Tuning a nanobody against a bacterial KTSC domain-containing protein

The target is a bacterial KTSC domain-containing protein: MKMLIAFGLLFSTPLYADEVDSSIYNCTHKDTSLVRQVMITHQYPGCHVTYIKADETGNKTSKVLWRAQKSTNYCDNKGFDFVEETLQKKYGWVCVDDKNK

The starting nanobody, numbered sequentially along its chain, is: QVQLVESGGGLVQPGGRLRLSCAASGFKFKPLGMQWYRQSPGTERELVAAINFLGGDTDYGDSVKGRFTISRDNAKTTVYLEMNSLKPEDTATYYCSAFDPMGDYWGRGTQVTVSS

Every structure and every effect on binding described here is computed, not measured.

Is the G55S mutant likely to gain or lose affinity for the target? Prediction: likely to gain a great deal. Gly55, in the binder's CDR2 loop, only grazes target Leu65, and serine extends that light touch to Trp66. Such faint contacts do not explain so large a gain, though serine may steady a loop that glycine leaves flexible. This mutant becomes the parent sequence, on which further replacements are made.

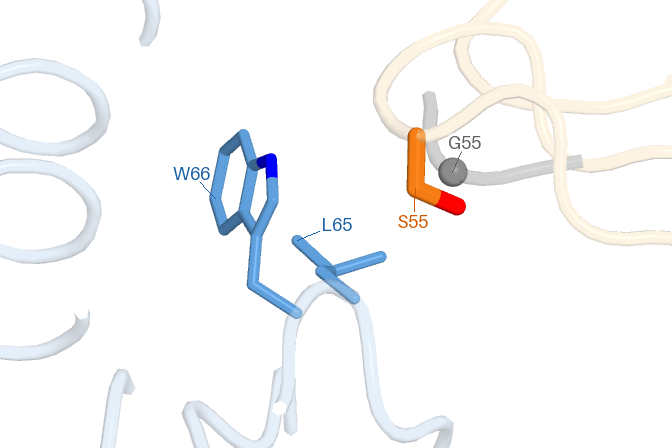
G55S beside target Leu65 and Trp66, with the old side chain in gray, the new one in orange and target residues in blue. Here and below, any dashes link polar atoms that lie close in one sampled model; the text goes by what most predictions agree on, which may be fewer bonds.

Would swapping the parent sequence for the F29D, L54V mutant improve the binder? Prediction: no, it is a lateral change. In CDR1, Asp29 trades phenylalanine's contact with target Tyr91 for a salt bridge to Lys90, while binder Lys28 picks up Tyr91 and the Lys90 backbone. In CDR2, the shorter Val54 keeps target Leu65 and Trp66 but no longer reaches Phe82. Gains and losses may cancel, and neither replacement is kept.

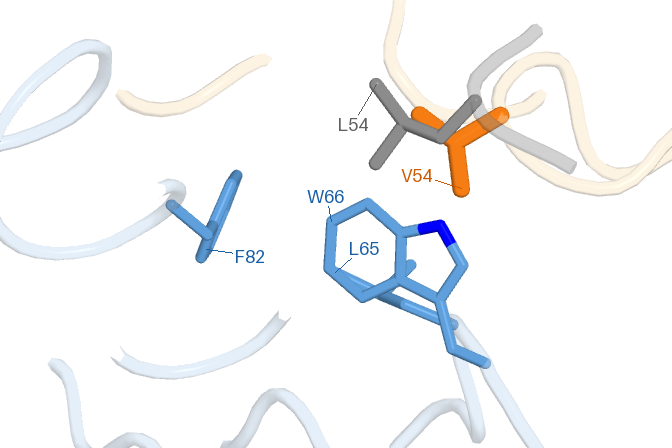
L54V with target Leu65, Trp66 and Phe82.

Does D104N make the nanobody less effective at binding? Prediction: yes, less effective. Asp104 in CDR3 forms a salt bridge with Lys53 on a target strand. Asparagine is about the same size but neutral, and offers only a hydrogen bond, which suggests that the charge itself matters. Asp104 stays.

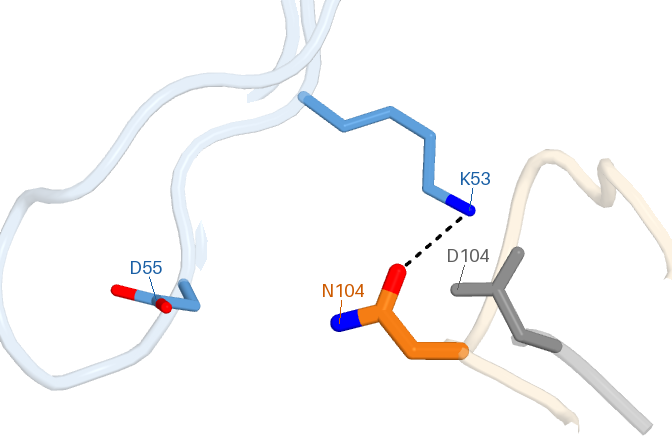
D104N with target Lys53 and Asp55.

Is affinity likely to rise or fall with L54D and M102Y together? Prediction: likely to fall. Asp54 gains a hydrogen bond to target Trp66 and a salt bridge with Lys78, but gives up Leu65 and Phe82. In CDR3, Tyr102 adds hydrogen bonds to target Arg36 and Tyr91 while losing methionine's packing against His29 and Trp93. The new polar contacts apparently do not repay the lost packing, though neither replacement can be blamed alone. Both are dropped.

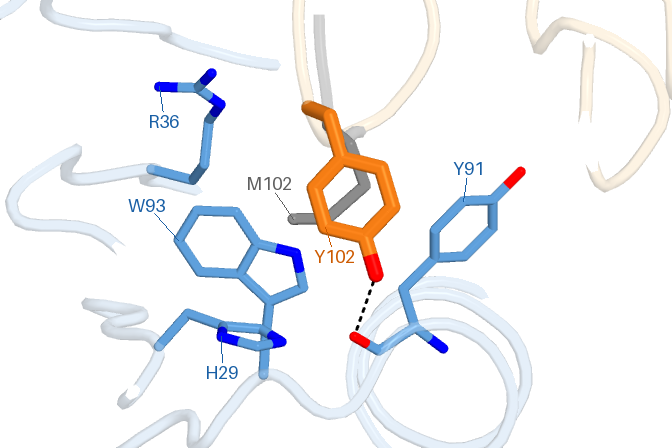
M102Y with target His29, Arg36, Tyr91 and Trp93.

Would the S55R, D104R mutant improve on the parent sequence? Prediction: no, a major setback. No reliable bound arrangement emerges, so its contacts are unknown. Arg104 would put a positive charge where aspartate pairs with target Lys53, and Arg55 would add bulk beside target Leu65 and Trp66. Either could be responsible, and the parent sequence stands.

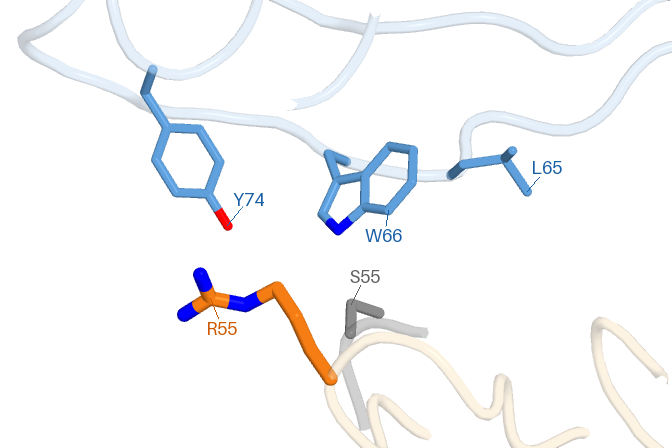
S55R laid onto the parent's pose, with target Leu65, Trp66 and Tyr74.

Does L54I weaken the binder's hold on the target? Prediction: yes, it weakens it. Isoleucine still lies against target Trp66 and Phe82 but loses Leu65. It is as large and as greasy as leucine, only branched closer to the backbone, so shape seems to matter at this CDR2 position. Leu54 is retained.

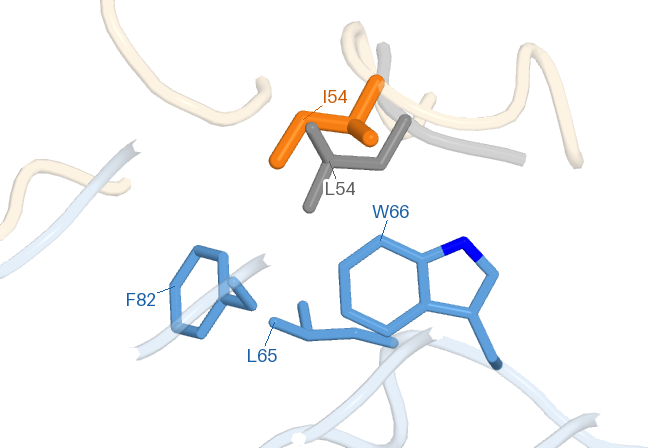
L54I with target Leu65, Trp66 and Phe82.

Should we expect the N52Q mutant to gain or lose affinity? Prediction: a large loss. In the parent sequence, Asn52 of CDR2 hydrogen-bonds to the backbone of target Leu65. The longer glutamine bonds to Val64 instead and leans on Leu65, while binder Leu54 loses its own contact with that residue. The extra methylene may nudge the loop out of place along the target strand. The replacement is discarded.

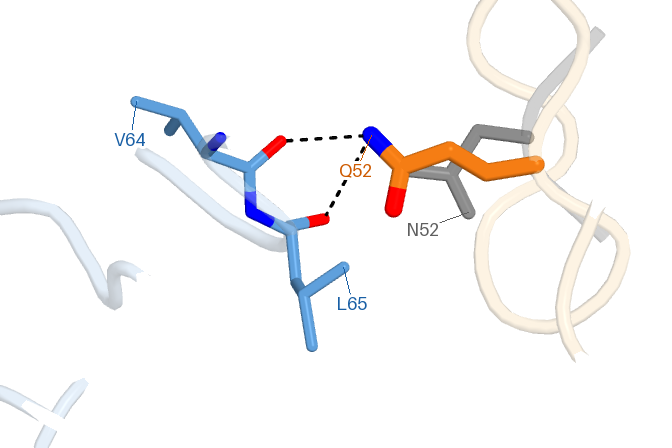
N52Q with target Val64 and Leu65.

Would adopting F29Y and N52S give a better binder? Prediction: yes, an improvement. Tyr29 rests against Lys90 and Tyr91 on the target helix, as phenylalanine does. Ser52 keeps the bond to the target Leu65 backbone and also packs against that residue. Nearby, binder Ser55 settles onto target Trp66 and binder Asp57 engages target Arg67, although binder Pro101 loses its backbone bond to target Arg36. CDR2 appears to sit more snugly, but this comparison cannot divide the credit. Both replacements enter the parent sequence.

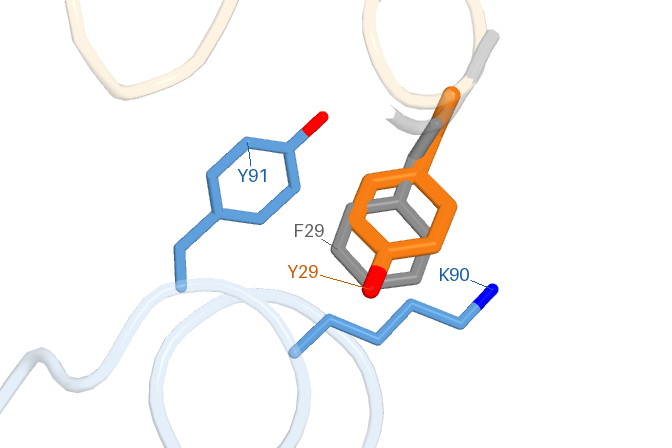
F29Y with target Lys90 and Tyr91.

Does the reversal Y29F leave the binder less effective? Prediction: yes, far less effective. Either ring contacts target Lys90 and Tyr91. Elsewhere, binder Asp57 stops packing against target Arg67, and binder Pro101 regains its bond to target Arg36. These shifts hardly explain the size of the drop, but the result suggests that the tyrosine hydroxyl matters alongside Ser52, and that N52S alone does not account for the previous gain. Tyr29 stays.

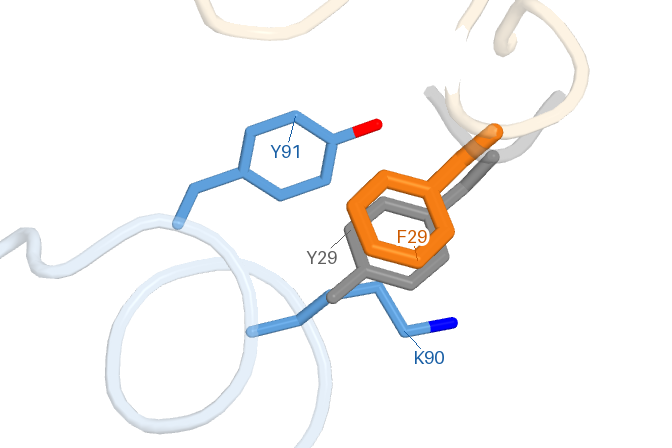
Y29F with target Lys90 and Tyr91.

Is the Y29A, M102F mutant likely to bind more tightly or more loosely? Prediction: more loosely. Ala29 scarcely reaches target Lys90 and Tyr91, whereas Phe102 keeps methionine's partners on the target, His29, Tyr91 and Trp93. Binder Phe99 and Pro101 add contacts with target Lys53 and Arg36, respectively. Lost packing on the helix is a plausible cause, though it is not isolated here. Neither replacement is kept.

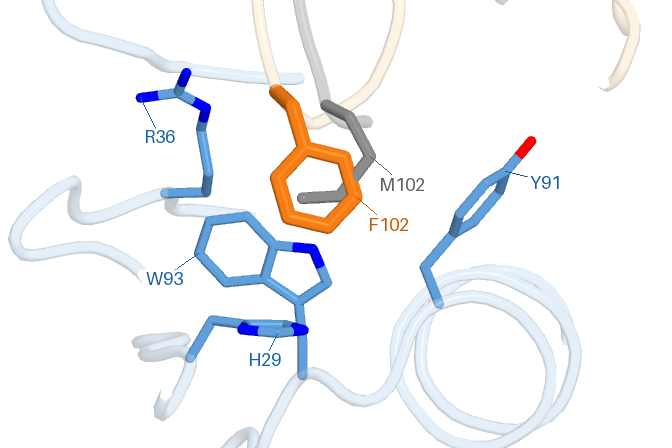
M102F with target His29, Arg36, Tyr91 and Trp93.

Would trading the parent sequence for the K30E mutant help? Prediction: no, a setback. Lysine and glutamate alike only brush target Tyr91 from this CDR1 position, so local contacts offer no explanation. The losses appear in CDR2, where Ser52 lets go of target Leu65 and Ser55 stops packing against target Trp66. Reversing the charge may shift how the whole nanobody sits. Lys30 remains.

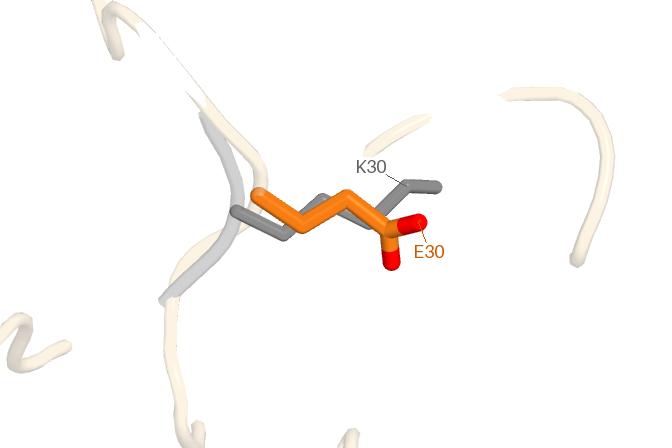
K30E, with no target residue close enough to be drawn.

Does combining K30E with M102F make binding less effective? Prediction: yes, less effective. The Glu30 backbone now hydrogen-bonds to target Tyr91, and Phe102 adds target Thr32 to methionine's contacts. Binder Tyr29 and Pro101 also gain hydrogen bonds. However, binder Ser52 again releases target Leu65, and binder Leu32 loses target Tyr51. The additions seem not to make up for a looser fit on the target strands, and the pair is set aside.

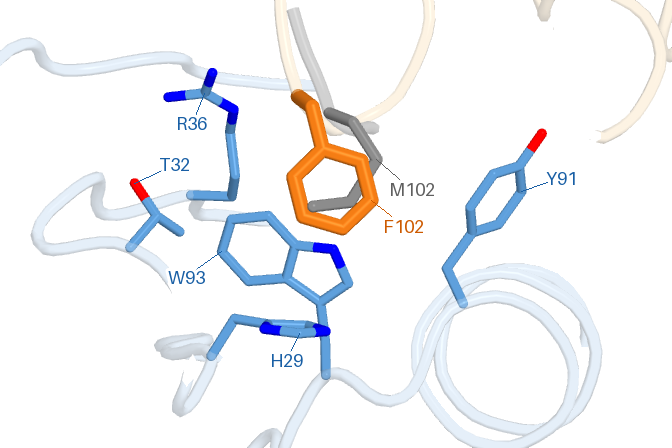
M102F with target His29, Thr32, Arg36, Tyr91 and Trp93.

Is P101L likely to add affinity or cost it? Prediction: likely to cost it. Pro101 in CDR3 nestles against target Leu87, Tyr91 and Trp93. Leucine exchanges Trp93 for Tyr51 and makes backbone hydrogen bonds to target Arg36 and Tyr51. Meanwhile, binder Met102 comes off target His29 and Tyr91, and binder Tyr29 comes off target Lys90. Proline's rigid ring probably holds the loop in a shape that suits its neighbors, and it stays.

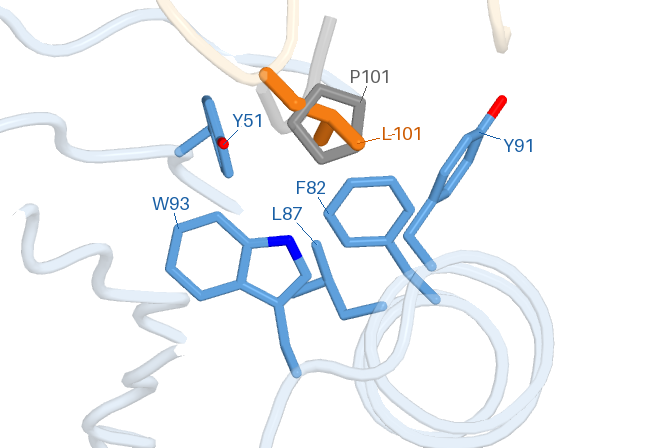
P101L with target Tyr51, Phe82, Leu87, Tyr91 and Trp93.

Would the Y29A, K30E mutant be a step up from the parent sequence? Prediction: no, a large step down. Ala29 gives up most of tyrosine's contact with target Lys90 and Tyr91, and Glu30 remains at the fringe. Binder Ser52 loses target Leu65, and binder Asp57 loses its bond to the target Arg67 backbone. The drop exceeds that of K30E alone, suggesting that trimming residue 29 carries its own cost. Both replacements are dropped.

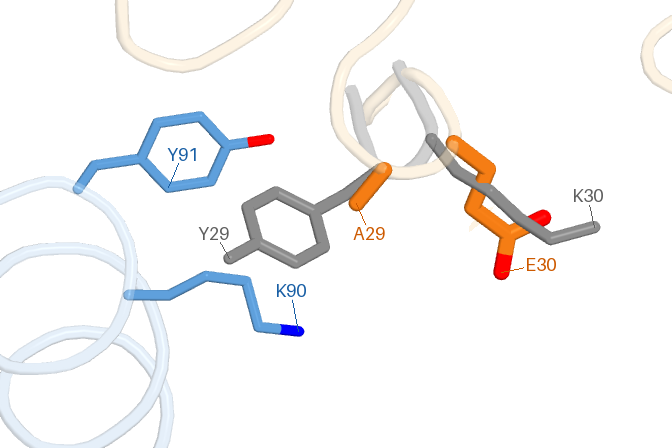
Y29A and K30E with target Lys90 and Tyr91.

Do S55E and F99Y together render the binder less effective? Prediction: no, about equally effective. Glu55 stays against target Trp66 but hydrogen-bonds to Tyr74 in place of the Leu65 backbone. In CDR3, Tyr99 keeps phenylalanine's contacts with target Tyr51 and Lys63. Binder Ser52 loses target Leu65 and binder Leu54 loses target Phe82, which the new bond may partly offset. The parent sequence is unchanged.

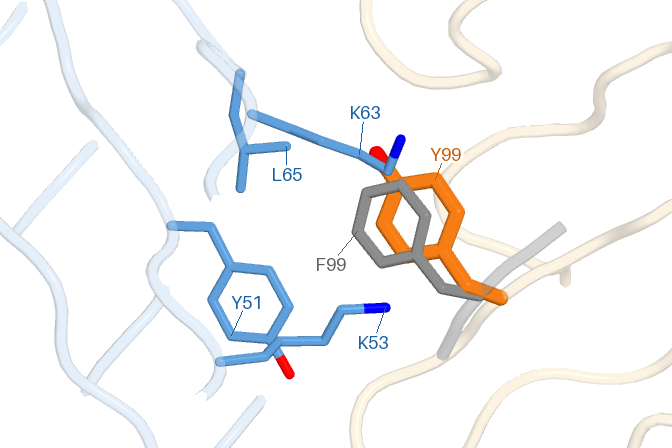
F99Y with target Tyr51, Lys53, Lys63 and Leu65.

Is the L32W mutant likely to gain or lose affinity? Prediction: likely to lose a great deal. Leu32 in CDR1 fits against target Tyr51 and Phe82, where a strand meets the helix. With tryptophan there, the nanobody cannot be placed on the target with confidence. The large indole ring may simply not fit, and Leu32 is kept.

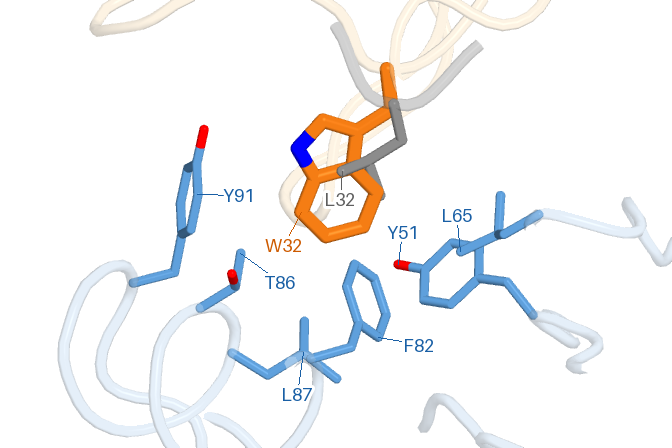
L32W with target Tyr51, Leu65, Phe82, Thr86, Leu87 and Tyr91.

Would swapping in Y29R and F53L improve the binder? Prediction: yes, an improvement. Arg29 keeps tyrosine's contact with target Tyr91 but not with Lys90, and residue 53 in the binder's CDR2 has no consistent target contact as either phenylalanine or leucine. The contacts do not explain the gain, and neither replacement is tested alone. Both are carried forward.

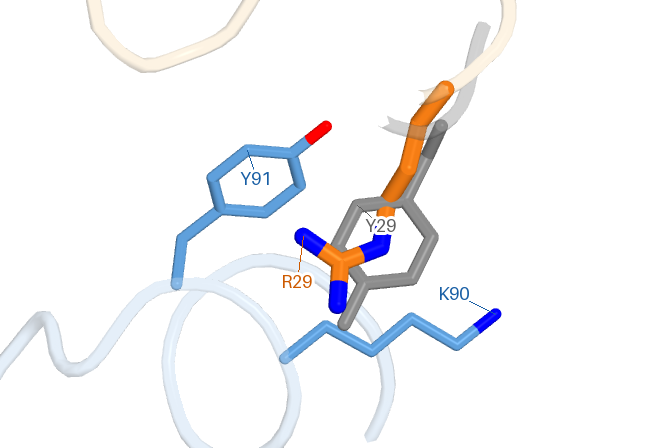
Y29R with target Lys90 and Tyr91.

The best design overall carries F29R, N52S, F53L and G55S. Its modelled interface is confident, and it is predicted to bind far better than the starting nanobody. Its sequence is: QVQLVESGGGLVQPGGRLRLSCAASGFKRKPLGMQWYRQSPGTERELVAAISLLSGDTDYGDSVKGRFTISRDNAKTTVYLEMNSLKPEDTATYYCSAFDPMGDYWGRGTQVTVSS

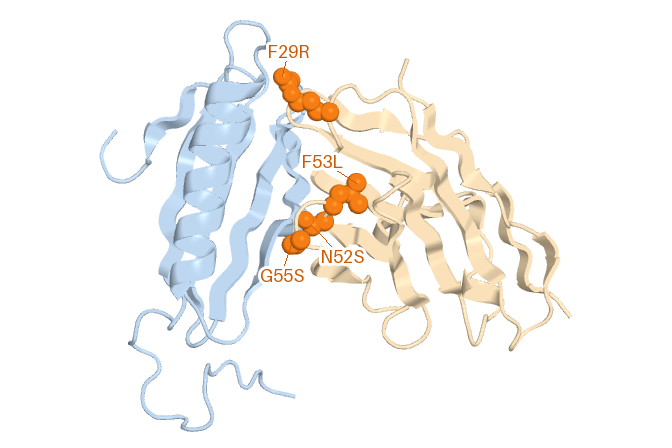
The whole final complex, with the target in pale blue, the binder in pale orange and the side chains that differ from the start as orange spheres.

Against this target, the predictions favor a closely fitted hydrophobic center. Binder Leu32 and Leu54 cover target Tyr51, Leu65, Trp66 and Phe82, while binder Pro101 and Met102 cover target Leu87, Tyr91, His29 and Trp93. An aromatic ring at binder position 99 lies against target Tyr51 and Lys63.

Around that center, they favor a negative charge at binder position 104 to pair with target Lys53. Small polar side chains at binder positions 52 and 55 reach the backbone of target Leu65, with binder Asp57, Thr58 and Asp59 engaging target Arg67 nearby. Alongside Ser52, binder position 29 seems to prefer a long side chain with a polar tip, tyrosine or arginine, against target Tyr91.

The predictions argue against more bulk at binder positions 32 and 52, isoleucine at 54, leucine at 101, glutamate at 30 and loss of the charge at 104. Aspartate at 54, arginine at 55 and aromatic rings at 102 also fare poorly, though only tested alongside other replacements. Extra hydrogen bonds generally bring no predicted benefit when they come at the expense of existing packing.